Fitting a minibinder to a bacterial helix-turn-helix protein

The site on this bacterial DNA-binding helix-turn-helix protein poses a problem of mixed chemistry. Nonpolar side chains on its helices lie among arginines, lysines and acidic residues, and beside them runs a loop with exposed backbone. A binder must cover the oily surface while satisfying, or avoiding, the polar groups around it.

The target sequence is: MLAHMKTQITDGLTEISLTVPTEMASKICDAISSLLQLADIRPVNEEGDKLYTIDEVFPDANPGMALRGLRAREEITQKQLAAVLGIQQTRVSEMENGVRPISVDMAKRIGKAYNISYKAFL

The starting binder, 67 residues long, is: SDEDEDFFYILLFELLQAAEEEGSDDDDEPFVSLRTLERFAERLEENGFEEAASEIRRFLKSVKKDD

A model of the two together, with the target as the first chain:
Amino acid sequence: MLAHMKTQITDGLTEISLTVPTEMASKICDAISSLLQLADIRPVNEEGDKLYTIDEVFPDANPGMALRGLRAREEITQKQLAAVLGIQQTRVSEMENGVRPISVDMAKRIGKAYNISYKAFL
Amino acid sequence: SDEDEDFFYILLFELLQAAEEEGSDDDDEPFVSLRTLERFAERLEENGFEEAASEIRRFLKSVKKDD
């Protein structure tokens, strides 16, 4: 198995770059994330506050909840949202229920239509 | 009630909007700080969502013991 690791040290930080087979990338990233979590190394904002993902806070959440929140905030129906996106109402219903995933392309279309970050739907 | 449920999802969506401000431009998922979660819990309590607020306060308590 071919793998390569490079390190660069700058200002008390070390950048680690890994080149791994593409089929292994997901597993390697998951393993590294677990190691960083065990070491209590968390992302921080500019003020030094530890950051958490929405999935860590709400393990039962799904991206469809964000879509329902957008629809409620905009005061529109599933049919109206579907018309804006050029899709069938049933696809909106399935995405909100978690039956159908929200693809990155769909998230970006929704975000562009309402001038919001697509990351809310990931 | 169902109308109260819609308002809960509006508050949740507002949390996700705030999470964008705290994340990096290159991040593919929303991140939140404990300060933002504390404010969200307060908003839930103010609007009568005490069970949801309690769950967030339980999360905050669990992670603060690690500090």

The binder lays its first helix across the target's helices, follows the target loop with a loop of its own, and brings its second and third helices against target Tyr52, Val57 and Phe58. All structures and effects on binding described here are computed, not measured, and may be mistaken. Every change is to the binder, and each mutant is built on, and compared with, the best design so far.

The mutant with Ile10Leu and Val63Ala ranks about level with the start, which is retained. On the binder's first helix, Ile10 touches target Ala72 and Arg73, whereas leucine reaches only Arg73. On its third helix, alanine meets target Tyr52 as valine does. Both positions appear to tolerate a modest nonpolar substitution.

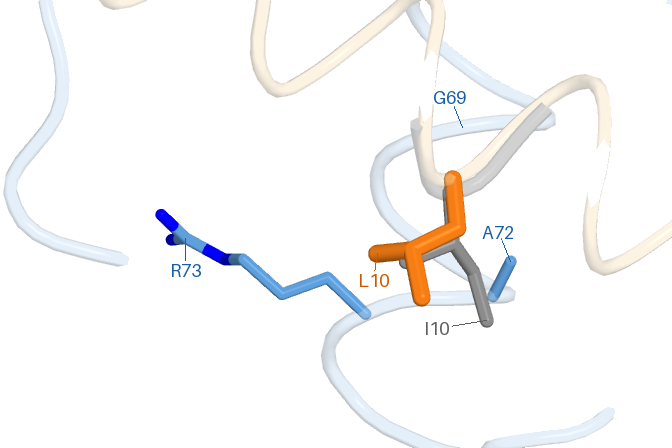
Ile10Leu near target Gly69, Ala72 and Arg73, with the old side chain in gray, the new one in orange and target residues in blue. Dashes in these pictures mark polar contacts in a single prediction; the text goes by what most predictions agree on, which may be fewer bonds.

Ile10Arg with Leu16Lys is expected to reduce affinity, and the pair is dropped. The model cannot place this mutant reliably, so its contacts are unknown. Binder Leu16 ordinarily rests against target Ile54, Ala66 and Ala120, a nonpolar setting that would poorly compensate a lysine for the water it sheds. Arginine at position 10 could also be repelled by target Arg73.

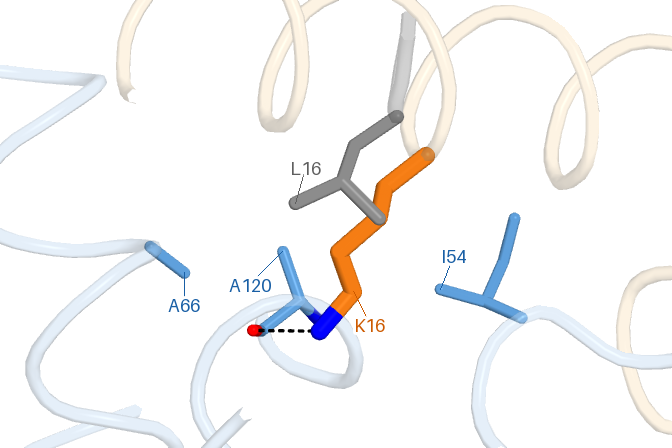
Leu16Lys beside target Ile54, Ala66 and Ala120.

Combining Glu5Lys, Tyr9Trp, Ile10Pro and Asp66Thr gives a mutant that ranks far worse, with no dependable binding geometry. Binder Glu5 and Asp66 only graze the target, but Tyr9 lies against target Met65 and Arg68, next to Ile10 in the first helix. Proline lacks the amide hydrogen that a helix needs, making it a plausible culprit, though the four changes cannot be separated.

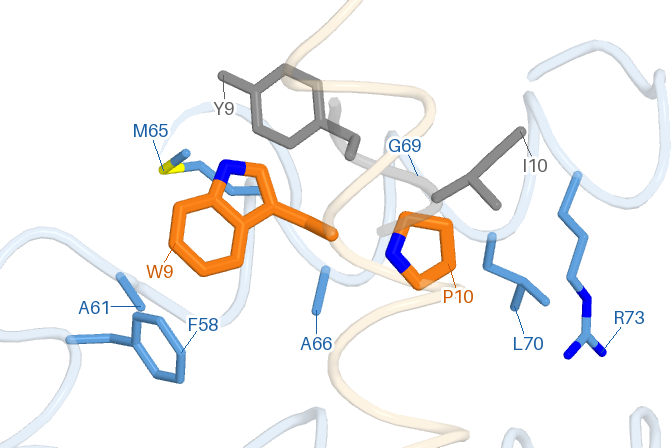
Tyr9Trp and Ile10Pro near target Met65, Ala66, Gly69, Leu70 and Arg73.

Together, Ile10Trp, Phe13Lys, Pro30Tyr and Val32His are predicted to destabilize the complex severely. The mutant's position on the target is uncertain. In the starting design, binder Phe13 occupies a largely nonpolar pocket formed by target Ala66, Gly69, Leu70, Arg73, Ile116 and Phe121, an unpromising place for a charge. The other changes add bulk at the interface, including the loop positions 30 and 32 beside target Ile54.

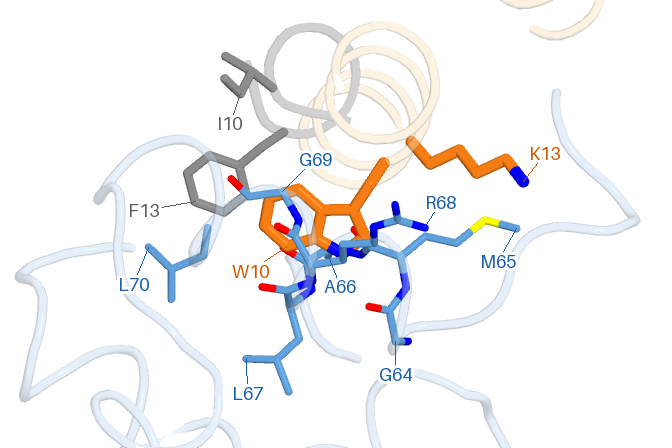
Phe13Lys and Ile10Trp, laid onto the earlier design's pose, near target Met65, Ala66, Arg68, Gly69 and Leu70.

The pair Tyr9Glu and Phe59Leu comes out behind in the prediction. Glutamate might seem a good partner for target Arg68, but no trustworthy structure emerges to show such a pairing. It also brings a charge near target Met65, while leucine removes the third-helix ring that covers target Tyr52, Glu56 and Val57. Either could be costly.

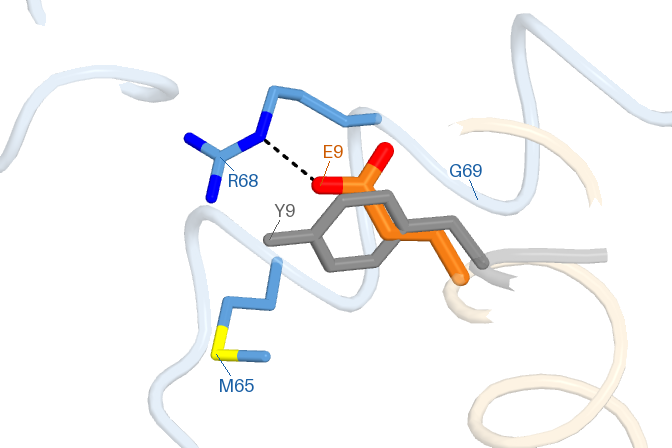
Tyr9Glu beside target Met65, Arg68 and Gly69.

A mutant bearing Leu15Tyr, Glu20Leu, Phe40Trp and Phe59Ile ranks far worse, and its placement is unresolved. Binder Leu15 and Phe40 both adjoin target Phe58, so enlarging them together may crowd it. The mutant also loses the ring at position 59 and puts a nonpolar group where binder Glu20 meets target Ser117. The starting design remains the best design so far.

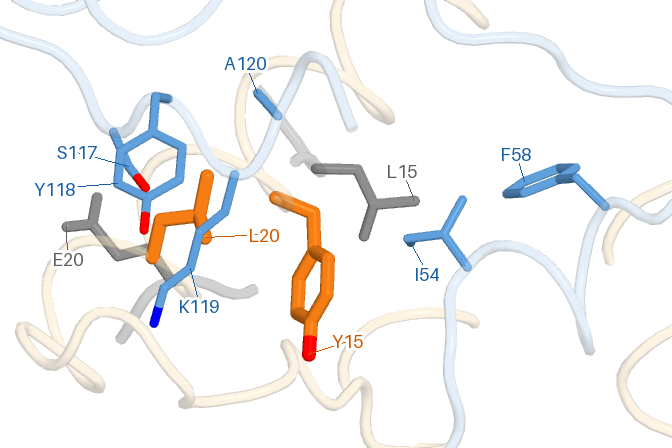
Glu20Leu and Leu15Tyr, laid onto the earlier design's pose, near target Ile54, Phe58, Ser117 and Lys119.

Tyr9Thr with Arg35Gln is expected to reduce affinity and is set aside. Threonine keeps tyrosine's contacts with target Met65 and Arg68, although its branched side chain is less suited to a helix. On the binder's second helix, Arg35 forms a salt bridge with target Asp49, which glutamine only brushes. Binder Leu16 also loses target Ala66, and binder Pro30 loses target Ile54. Which difference matters is unclear.

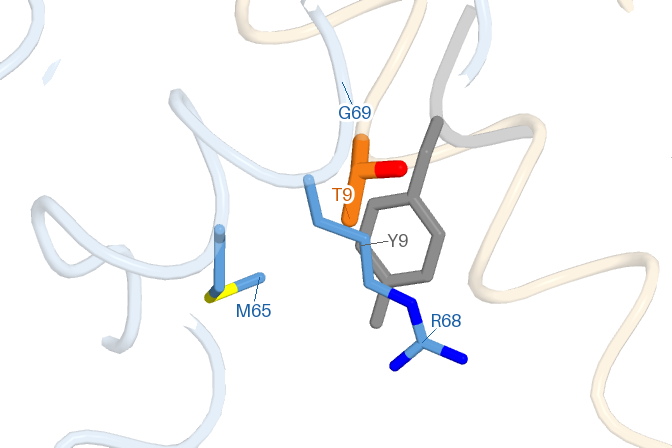
Tyr9Thr beside target Met65, Arg68 and Gly69.

Tyr9Asn with Glu55Gln comes out ahead in the prediction and becomes the best design so far. Asparagine retains target Met65 and Arg68 as neighbors. On the binder's third helix, Glu55 has no lasting contact, but glutamine hydrogen-bonds to the backbone of target Val57 and lies against Phe58. A neutral amide can donate a hydrogen bond and is easier to bury than a carboxylate. This may explain the gain, which comes despite the loss of a salt bridge between binder Asp6 and target Arg68, but neither change is tested alone.

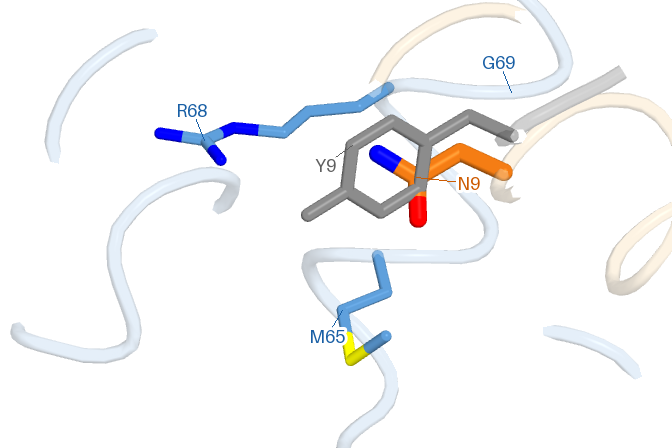
Tyr9Asn beside target Met65, Arg68 and Gly69.

Asp26Arg and Phe31Met, both in the binder's loop, are together predicted to stabilize the complex and are carried forward. In the preceding model, Asp26 pairs with target Lys108 and hydrogen-bonds to Tyr118; arginine instead reaches target Cys29 and forms a salt bridge with Asp30. Methionine touches the same target residues as phenylalanine: Pro43, Leu51, Tyr52 and Thr53. With one salt bridge traded for another, the contacts offer no clear explanation.

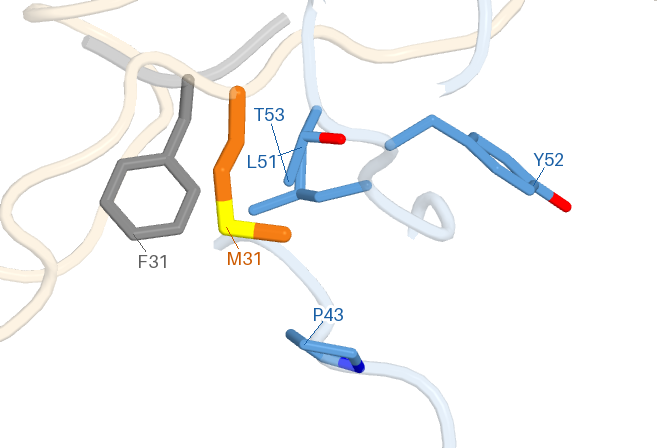
Phe31Met against target Pro43, Leu51, Tyr52 and Thr53.

With Glu20Asp and Val32Ala, predicted affinity is essentially unchanged, and neither is adopted here. Aspartate adds a hydrogen bond to target Ser117. Alanine gives up valine's contact with target Ile54 but preserves the backbone hydrogen bond to Tyr52, which needs no particular side chain. Binder Ala19 now touches Ile54, perhaps compensating.

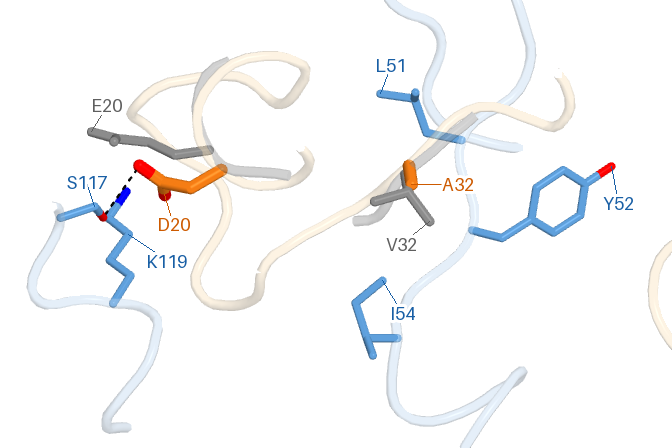
Val32Ala and Glu20Asp near target Tyr52, Ile54, Ser117 and Lys119.

The set Ile10Met, Gln17Leu, Val32Ala and Leu44Phe is expected to enhance affinity, and all four changes enter the best design so far. Methionine keeps the contacts with target Ala72 and Arg73, and Ala32 keeps the backbone bond to target Tyr52. Leu17 gives up glutamine's hydrogen bond to the backbone of target Ser117 but offers Ile116 a nonpolar partner. On the second helix, Phe44 settles against target Phe58, which leucine scarcely reaches, and binder Leu12 and Leu15 gain contact with that ring too. Fuller burial of nonpolar surface is a likely reason, though the credit belongs to the group.

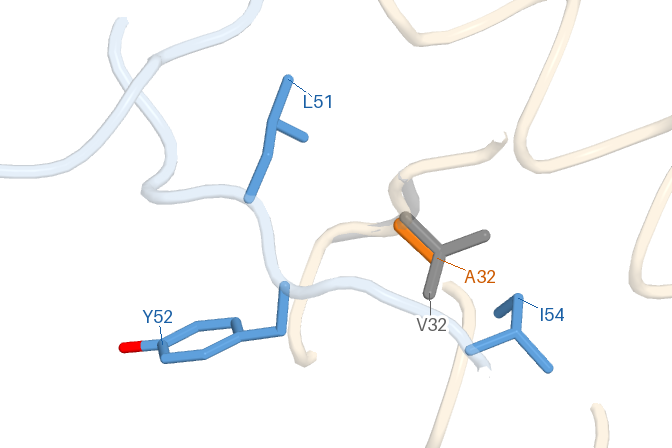
Val32Ala near target Leu51, Tyr52 and Ile54.

Asp6Arg with Arg35Lys ranks about the same and is not kept. Near the start of the first helix, arginine leans on target Ala72, which aspartate now hardly meets. Lys35 loses the salt bridge to target Asp49 and finds no steady replacement. Unless the two effects cancel, that bridge contributes little, as is common for ion pairs exposed to water.

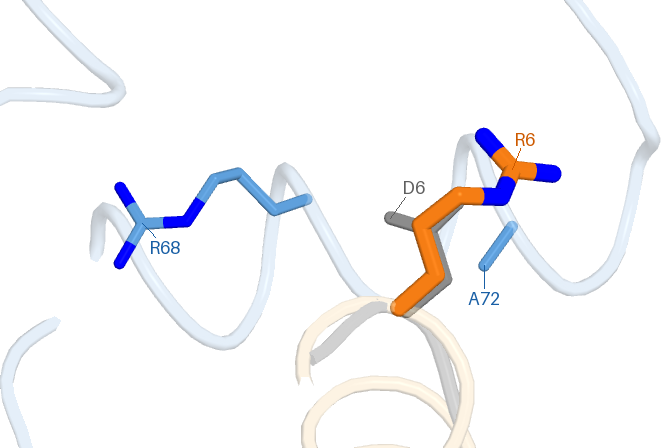
Asp6Arg near target Arg68 and Ala72.

The mutant carrying Leu17Thr and Phe59Tyr ranks worse and is discarded. Tyrosine preserves the contacts with target Tyr52, Glu56 and Val57 and adds a hydrogen bond to Glu56. The shorter, more polar threonine, however, loses leucine's contact with target Ile116. The new bond may not repay that loss, or the cost of taking tyrosine's hydroxyl out of water.

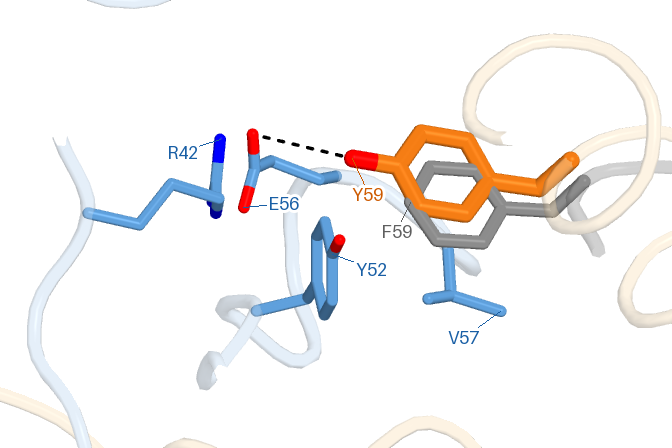
Phe59Tyr among target Arg42, Tyr52, Glu56 and Val57.

Met31Ala and Ile56Val leave the predicted stability of the complex about where it was, so the best design so far stands. Alanine loses target Pro43 but still touches Leu51, Tyr52 and Thr53, and valine on the third helix still meets target Val57 and Phe58. Binder Pro30 gains a backbone hydrogen bond to target Ile54. The loop seems to depend more on its backbone path than on bulk at position 31.

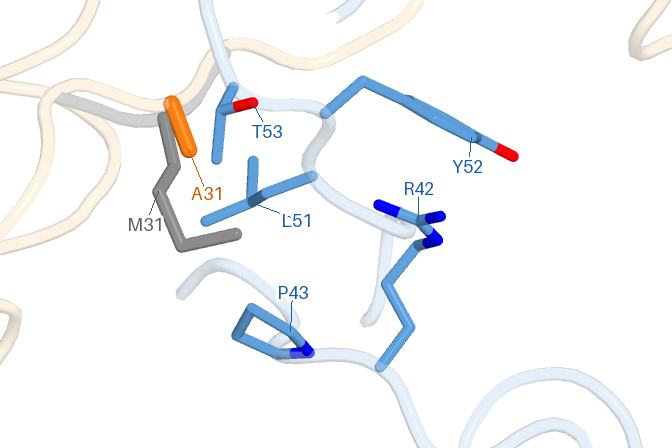
Met31Ala near target Pro43, Leu51, Tyr52 and Thr53.

Phe13Tyr with Leu15Gln falls far behind in the prediction. The binder shifts on the target, and of the pocket that holds Phe13, tyrosine touches only target Arg73. Gln15 stays near target Ile54 but loses Phe58, and binder residues 9, 10 and 12 each lose a contact. Both changes put polar groups into nonpolar surroundings, and the pocket may have neither room nor a partner for a hydroxyl.

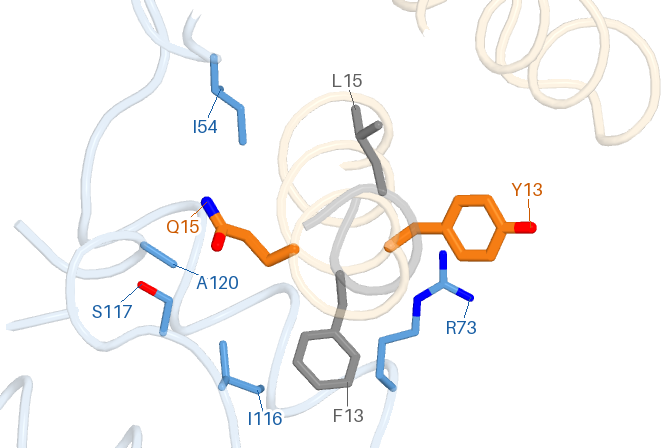
Phe13Tyr and Leu15Gln, with the old binder laid onto the new pose, near target Ile54, Arg73, Ile116 and Ala120.

Phe8Asn, Ala19Phe, Met31Trp and Phe59Tyr together are expected to reduce affinity sharply, and no reliable arrangement is found. Asparagine removes the binder ring that touches target Met65, and position 59 again acquires a hydroxyl. The larger residues at 19 and 31 may crowd target Ile54 and the loop from Leu51 to Thr53, but no single cause can be assigned.

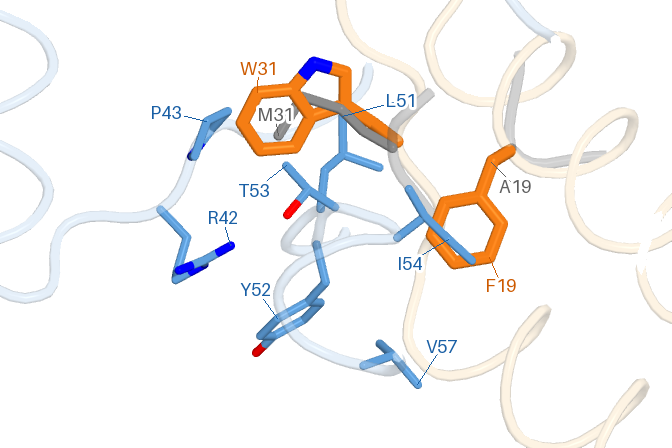
Met31Trp and Ala19Phe near target Pro43, Leu51, Tyr52, Thr53 and Ile54.

The best design overall therefore carries Tyr9Asn, Ile10Met, Gln17Leu, Asp26Arg, Phe31Met, Val32Ala, Leu44Phe and Glu55Gln. It ranks far better than the start, and its interface is modelled with confidence.

Its sequence is: SDEDEDFFNMLLFELLLAAEEEGSDRDDEPMASLRTLERFAERFEENGFEEAASQIRRFLKSVKKDD

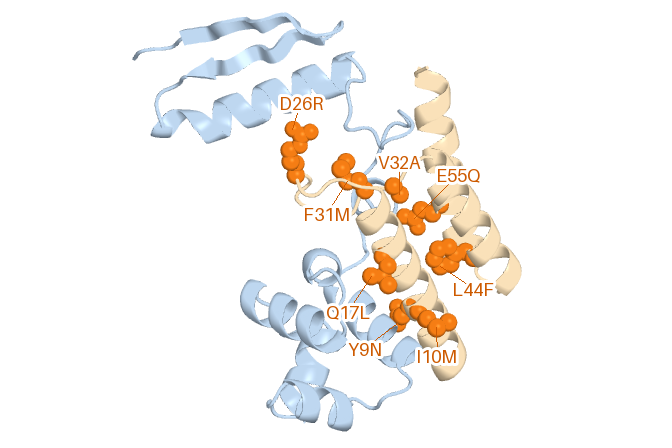
The final complex, with the target in pale blue, the binder in pale orange and the side chains that differ from the start as orange spheres.

For this target, the predictions favor a nonpolar center built around binder Phe13, in the pocket bounded by target Leu70, Ile116 and Phe121. Around it they favor aliphatic side chains: methionine, isoleucine or leucine at position 10, leucine at 15 and 16 against target Ile54, and leucine at 17 against target Ile116. Target Phe58 is best surrounded by nonpolar groups, supplied by binder Leu12, Leu15, Phe44 and Ile56, while binder Phe59 covers target Tyr52 and Val57.

Among polar contacts, the favored design bonds to the target's backbone, through binder Gln55 to Val57 and through the binder's own loop backbone at position 32 to Tyr52. Small side chains suffice at 31 and 32, and asparagine is accommodated at 9. Peripheral salt bridges appear more negotiable.

Because the changes come in groups, the cautions are inferences. The predictions disfavor charged or polar groups at binder positions 13, 15 and 16, proline within the first helix, replacement of Phe59, and several bulky substitutions at once where the surfaces already meet.